A minibinder for a DnaA N-terminal domain-containing protein from Oceanobacillus

A tryptophan on a target helix, flanked by a phenylalanine, a second tryptophan and several charged side chains, marked the site studied here. The target was a DnaA N-terminal domain-containing protein from Oceanobacillus, possibly one domain of it, and the binder was a helical protein of 72 residues. Every structure and every effect on binding came from a prediction model's assessment of the interface, not from measurement.

Target sequence: MGIWQKVLEKISYQISKPSFDTWFKKTTAEFVEDALTVYSSSEFTIDWLKEKYSTLIAESVKEVTGEDYSIHFEVTEENEKLASIFPNAYFESSPNDTDSISRLERKIDRLEQKIQQLINVKRLDERAEQLEERISKLEEKVK

Starting binder sequence: SPPMTAAQYLARIAYLVRLAHDGAAPAEQLLRGARQLVAQLERQLRDEPGNRELKDDLEDARFFIRWVERRQ

Backbone model:
């Protein structure tokens, strides 16, 4: 069982099951030196974790590891990568098209850099061109 | 109709958090919704005073109200 799973188990005894399932169950984390970064695919979950649960997380991490860690929060992009390829299956299914479009444009810029890294893993130049073309078409529809 | 469960209240609180994050509703609408949840939770807790999950939801709804108010 990894360190974060031990931390989550401790947190699960401190809050209700609905709260744990809503805010913590799908999180992951990365420990590097004296920092812990908590990831979620949901931006609003990250905002809530920062505001409501920062202290509980820090205390639980110290109890499990014996160390004080600086706690950071970030949105993971795994589900966003898949959603950007298929516009109708966006991970961020916001009803506000204007605000969603602006956020998608920023995410597309970041994803283009990551797509270049993934092309070597996928090994299909034609698929990379198809993905770029679909992204470009999404950007045109946003305009 | 049956009273709401703690999971149902939490789902509504999470939806309000999403709306606040997305800027999809004005603060007054968020606060009105959250205050309605607080009133419903307080009433239900009078009937179920030992329900710890409802108490947690009440504290979450109150925390959300303070969070929205601080951002104004």
């Amino acid at each position: 069982m990894g360190i974060w799973q031990k931390v989550l188990e401790k947190i699960s005894y401190q809050i209700s099951k609905p709260s744990f399932d809503t805010w913590f169950k799908k999180t992951t984390a990365e420990f590097v030196e004296d920092a812990l970064t908590v990831y979620s695919s949901s931006e609003f979950t990250i905002d809530w974790l920062k505001e409501k649960y920062s202290t509980l997380i820090a205390e639980s991490v110290k109890e499990v590891t014996g160390e004080d860690y600086s706690i950071h929060f970030e949105v993971t992009e795994e589900n966003e990568k898949l959603a950007s390829i298929f516009p109708n299956a966006y991970f961020e299914s916001s009803p506000n098209d204007t605000d969603s479009i602006s956020r998608l444009e920023r995410k597309i810029d970041r994803l283009e850099q990551k797509i270049q890294q993934l092309i070597n893993v996928k090994r299909l130049d034609e698929r990379a061109e198809q993905l770029e073309e679909r992204i470009s078409k999404l950007e045109e529809k946003v305009k | 109709s049956p009273p709401m469960t703690a999971a149902q209240y939490l789902a509504r609180i999470a939806y309000l958090v999403r709306l606040a994050h997305d800027g999809a509703a004005p603060a007054e609408q968020l606060l009105r919704g959250a205050r309605q949840l607080v009133a419903q939770l307080e009433r239900q807790l009078r009937d179920e005073p030992g329900n710890r999950e409802l108490k947690d939801d009440l504290e979450d709804a109150r925390f959300f109200i303070r969070w929205v108010e601080r951002r104004q």

In the starting model, the binder's first helix lay against target P18, S19, W23 and F44, while its third helix covered the central tryptophan, target W48, and paired charges with target E51 and K52. Each trial made one mutation in the binder and was compared with the best design so far.

Trial 1. F63D replaced a third-helix phenylalanine that rested against target W48, E51 and K52. Predicted binding was weaker, and the model found no reliable placement for the variant. Aspartate probably could not replace the ring's broad nonpolar surface, and it would have brought a negative charge near target E51.

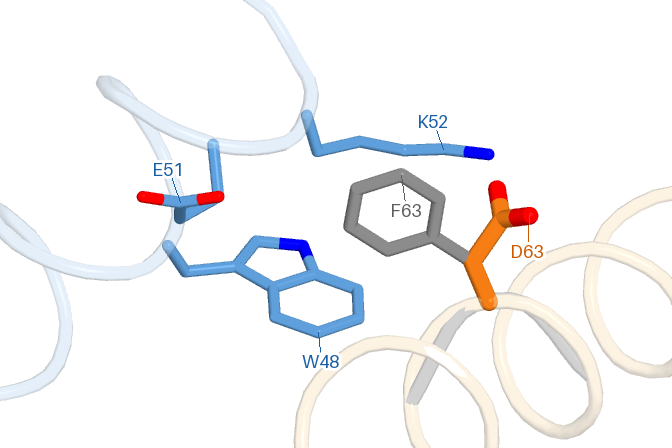
F63D laid onto the earlier pose beside target W48, E51 and K52, with the old side chain gray, the new one orange and target residues blue. Each close-up shows one of several predicted models, with close polar atoms joined by dashes; a bond that most other predictions lack is treated as absent in the text.

Trial 2. R18I changed a first-helix arginine that leaned on target F44. The variant came out behind in the prediction, with no dependable pose. Isoleucine might seem a natural partner for an aromatic ring, but it lacks arginine's reach and solvent-friendly tip, and either may have mattered.

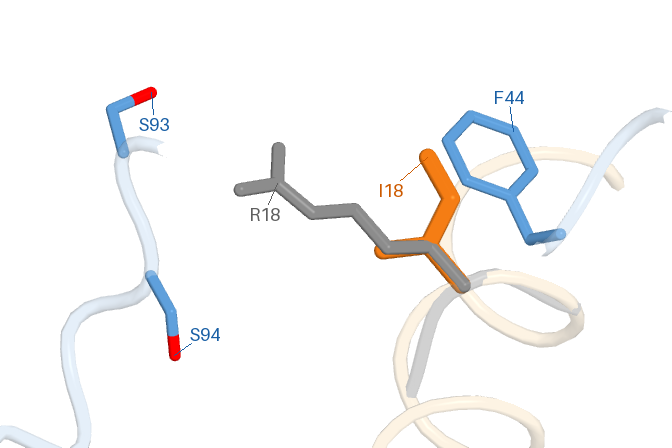
R18I laid onto the earlier pose, with target F44, S93 and S94.

Trial 3. H21K put lysine in place of a first-helix histidine that touched target E43, F44 and D47. The result was a predicted loss, and the docking became uncertain. Despite the two nearby acids, a long, flexible cation apparently suited this position less well than a compact polar ring.

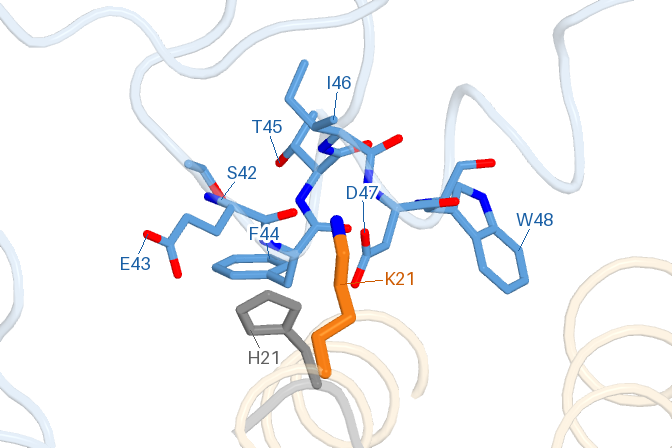
H21K laid onto the earlier pose, with target residues including E43, F44 and D47.

Trial 4. A7G removed the methyl group of a first-helix alanine that only grazed target P18. The variant was expected to be a weaker binder and could not be placed with confidence. So faint a contact hardly explained this, but glycine's flexibility may have loosened the start of the helix.

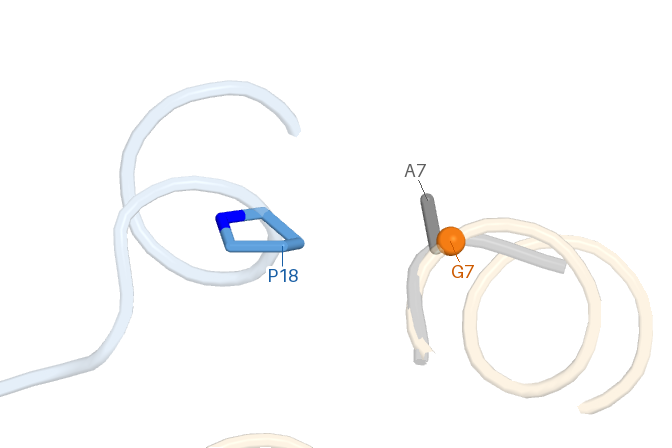
A7G laid onto the earlier pose, with target P18.

Trial 5. F64Y added a hydroxyl to a third-helix ring lying against target W48. It was inferior by the score, and no trustworthy complex emerged. The hydroxyl may have been crowded, or buried without a hydrogen-bond partner.

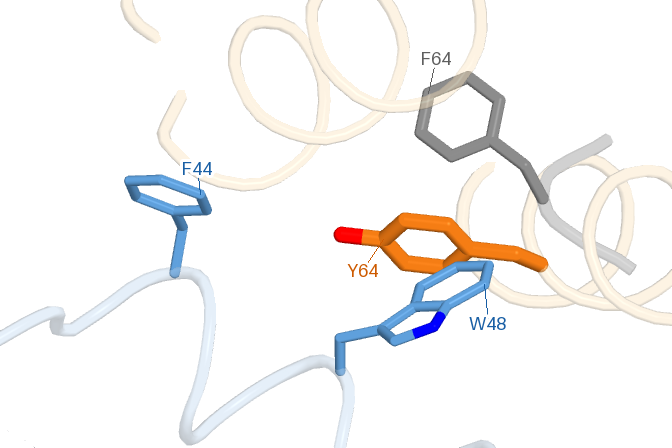
F64Y laid onto the earlier pose, with target F44 and W48.

Trial 6. H21I gave a branched hydrocarbon to the position where histidine met target E43, F44 and D47. Predicted binding was weaker, and the binder's position was unresolved. Isoleucine cannot hydrogen-bond through its side chain, a likely handicap at this polar edge of the site.

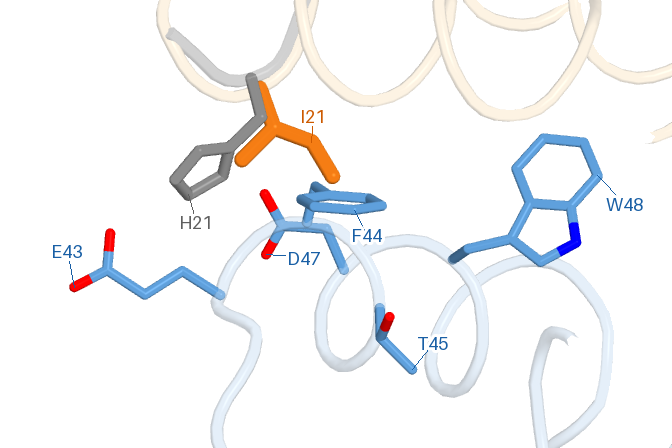
H21I laid onto the earlier pose, with target residues including E43, F44 and D47.

Trial 7. H21N exchanged the same histidine, against target E43, F44 and D47, for a small amide. This brought a large predicted gain, and the variant became the best design so far. The binder shifted on the target, and its N21 now lay against the loop residue S42 of the target. Binder L10 gained contact with target W23, binder E59 with target W48, and binder W67 with target E43. A short, neutral, polar side chain probably fitted beside the loop as histidine, lysine and isoleucine could not, allowing both helices to settle differently.

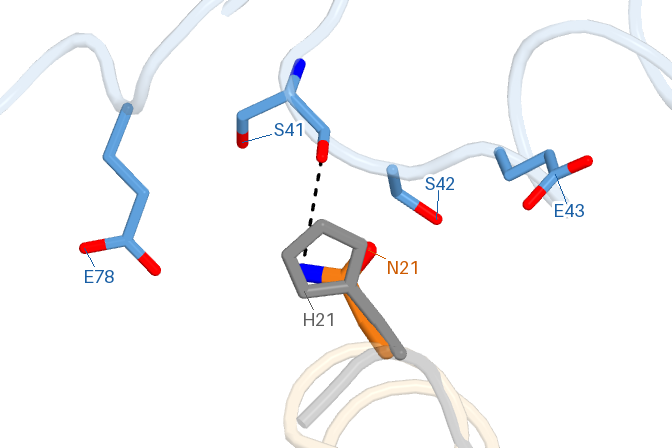
H21N with the old binder laid onto the new pose, beside target S41, S42, E43 and E78.

Trial 8. A20S added a hydroxyl to a first-helix alanine that had no consistent contact with the target. The variant came out ahead in the prediction and was carried forward with H21N. Serine made no lasting contact either, and a salt bridge between binder D56 and target K52 disappeared. The contacts therefore did not explain the improvement.

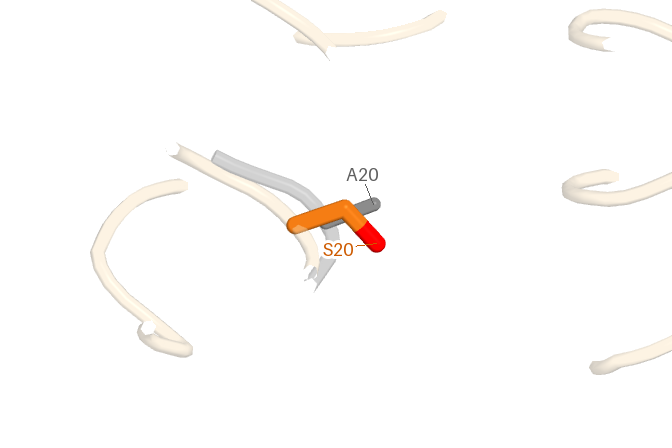
A20S, with no target residue close enough to be drawn.

Trial 9. W67V replaced a third-helix tryptophan that now covered target E43, F44 and D47 and formed a hydrogen bond with that aspartate. The variant was expected to be a much weaker binder, and it had no convincing pose. Valine offers neither the wide face of an indole nor its NH donor, so it probably gave up both packing and polar recognition.

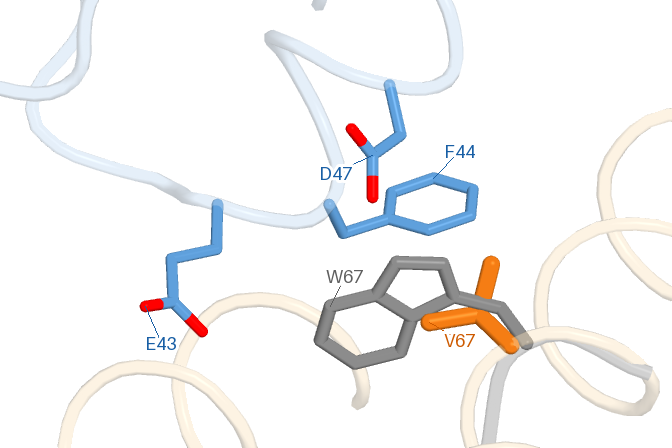
W67V laid onto the earlier pose, with target E43, F44 and D47.

Trial 10. D22H changed a first-helix aspartate that sat close to the like charge of target E78. A large predicted loss followed, and the model could not settle on a complex. Relieving the apparent repulsion was not enough, and the contacts did not show why. Aspartate may have served the binder's own structure near the end of the helix.

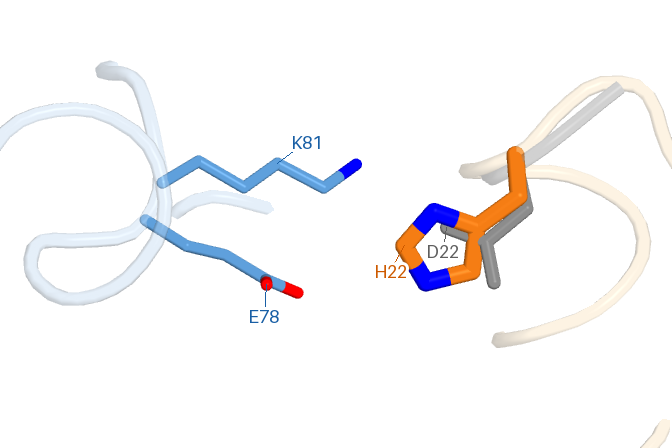
D22H laid onto the earlier pose, with target E78 and K81.

Trial 11. W67F substituted a smaller aromatic ring for the tryptophan that lay over target E43, F44 and D47 and hydrogen-bonded to the last. It was far inferior by the score, with no secure placement. Together with W67V, this suggested that the position needed the indole's size, its hydrogen bond or both, and that aromatic character alone was insufficient.

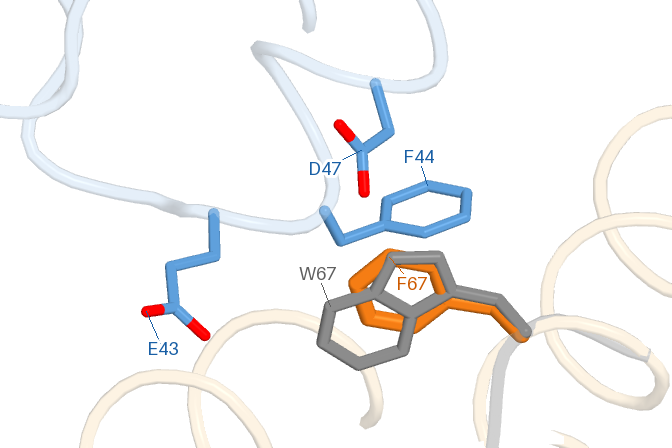
W67F laid onto the earlier pose, with target E43, F44 and D47.

Trial 12. F64Y was tried in the shifted pose, where the binder's phenylalanine touched target F44 instead of W48. Predicted binding was much weaker, and the docking was unreliable. Tyrosine had now fared poorly in both settings, consistent with a snug, nonpolar space that did not accommodate a hydroxyl.

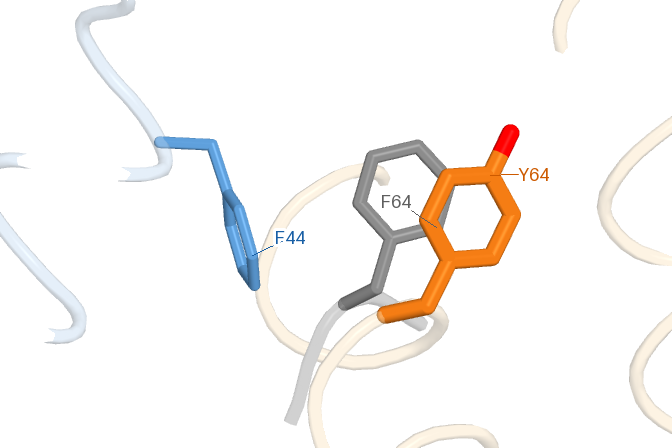
F64Y laid onto the earlier pose, with target F44.

Trial 13. R18I was also revisited, with the binder's arginine now near the positive charge of target K26. The variant came out far behind in the prediction and lacked a credible pose. The contacts did not account for this. Since isoleucine lost in both backgrounds, the cause may have lain in the binder itself, where a β-branched, nonpolar residue could suit a helix surface less well than arginine.

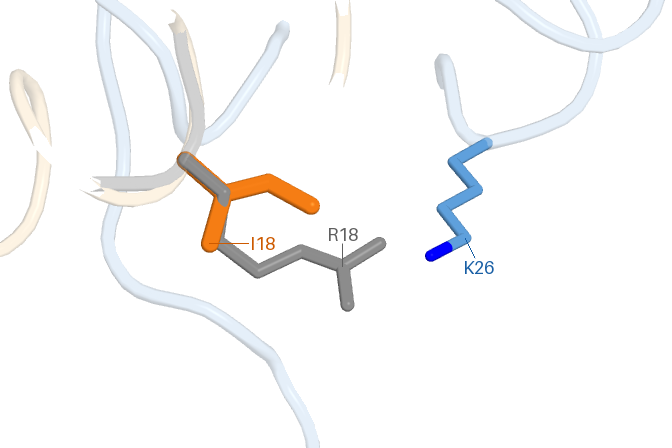
R18I laid onto the earlier pose, with target K26.

Trial 14. N21K replaced the binder asparagine that rested on target S42 and, in the current design, hydrogen-bonded to the backbone of target S41. The predicted loss was large, and the binding mode was left in doubt. Lysine was probably too long and mobile to reproduce the amide's close fit to the loop, in keeping with the earlier loss for H21K.

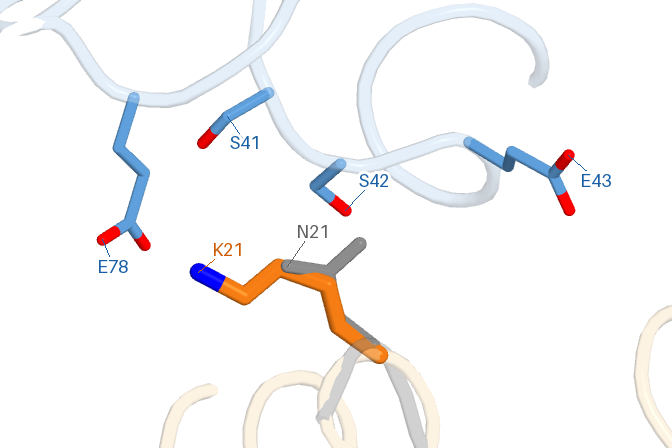
N21K laid onto the earlier pose, with target S41, S42, E43 and E78.

Trial 15. V17L lengthened a first-helix side chain that packed against target F44. This variant was expected to be a much weaker binder, and no well-defined complex was found. Both residues are hydrophobic, so shape was the likely problem: leucine may have overfilled the space beside the target's ring.

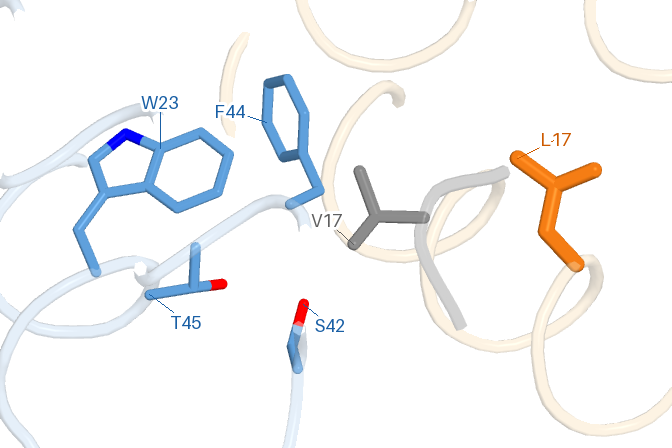
V17L laid onto the earlier pose, with target W23, S42, F44 and T45.

Trial 16. D60T altered a third-helix aspartate that touched target W23 and W48, hydrogen-bonded to W48 and formed a salt bridge with target K52. Predicted binding was much stronger, and the mutation joined H21N and A20S in the best design so far. Threonine kept the contact with both tryptophans but made neither polar bond, while binder D56 regained its salt bridge to target K52. Holding a carboxylate against two aromatic rings had probably cost more in lost hydration than its bonds repaid. Threonine offered a neutral, partly nonpolar surface and left the charge pairing to its neighbors.

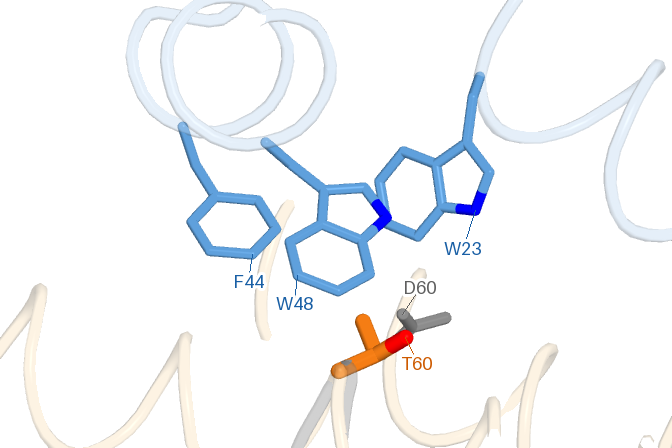
D60T with the old binder laid onto the new pose, beside target W23, F44 and W48.

Trial 17. E59D shortened a third-helix glutamate that lay against target W48 and paired with target K52. Predicted binding was essentially unchanged, and the mutation was not kept. Aspartate only brushed the tryptophan and made no salt bridge. These contacts apparently contributed little, perhaps because binder D56 could also pair with the lysine.

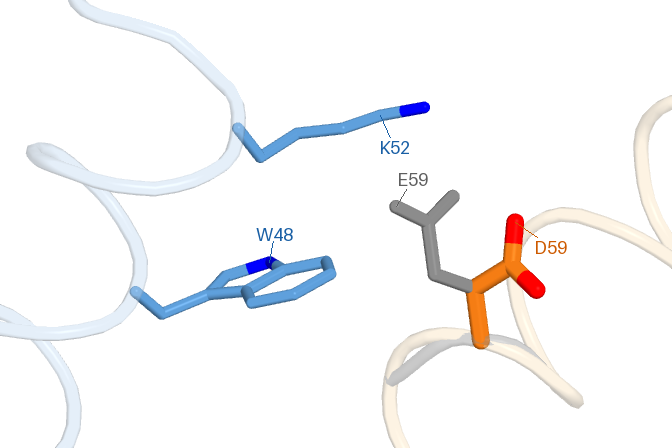
E59D, with target W48 and K52.

The best design overall was that of trial 16, carrying A20S, H21N and D60T. It was far superior to the starting design by the score, and its interface was predicted with confidence.

Final binder sequence: SPPMTAAQYLARIAYLVRLSNDGAAPAEQLLRGARQLVAQLERQLRDEPGNRELKDDLETARFFIRWVERRQ

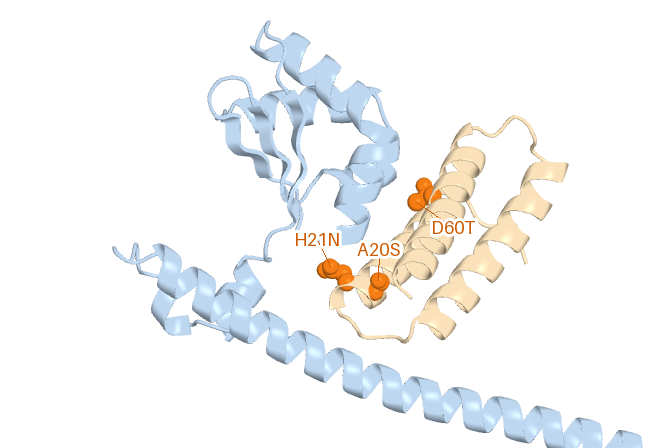
The whole final complex, with the target pale blue, the binder pale orange and the side chains that differ from the start as orange spheres.

For this target, the predictions favored a closely fitted cover over its aromatic residues W23, F44 and W48. On the binder, that meant neutral threonine at position 60 against the two tryptophans, compact valine at 17 and phenylalanine at 64 against target F44, and phenylalanine at 63 across target F44, D47, W48 and E51. Tryptophan was preferred at binder position 67, where it combined packing with a hydrogen bond to target D47, and asparagine at 21, where it met the target's S41–S42 loop. Binder A7 and L10 covered the region around target P18, although L10 was never varied. Salt bridges completed the rim, from binder D56 and E59 to target K52 and from binder R71 to target E43, but the one from E59 appeared dispensable.

The predictions disfavored aspartate at binder positions 60 and 63, extra bulk at 17, a hydroxyl at 64, smaller side chains at 67, lysine or isoleucine at 21, and glycine at 7. They also favored serine at binder position 20 and the retention of R18 and D22, for reasons the contacts did not reveal, so a nearby like charge was not by itself good grounds for a mutation.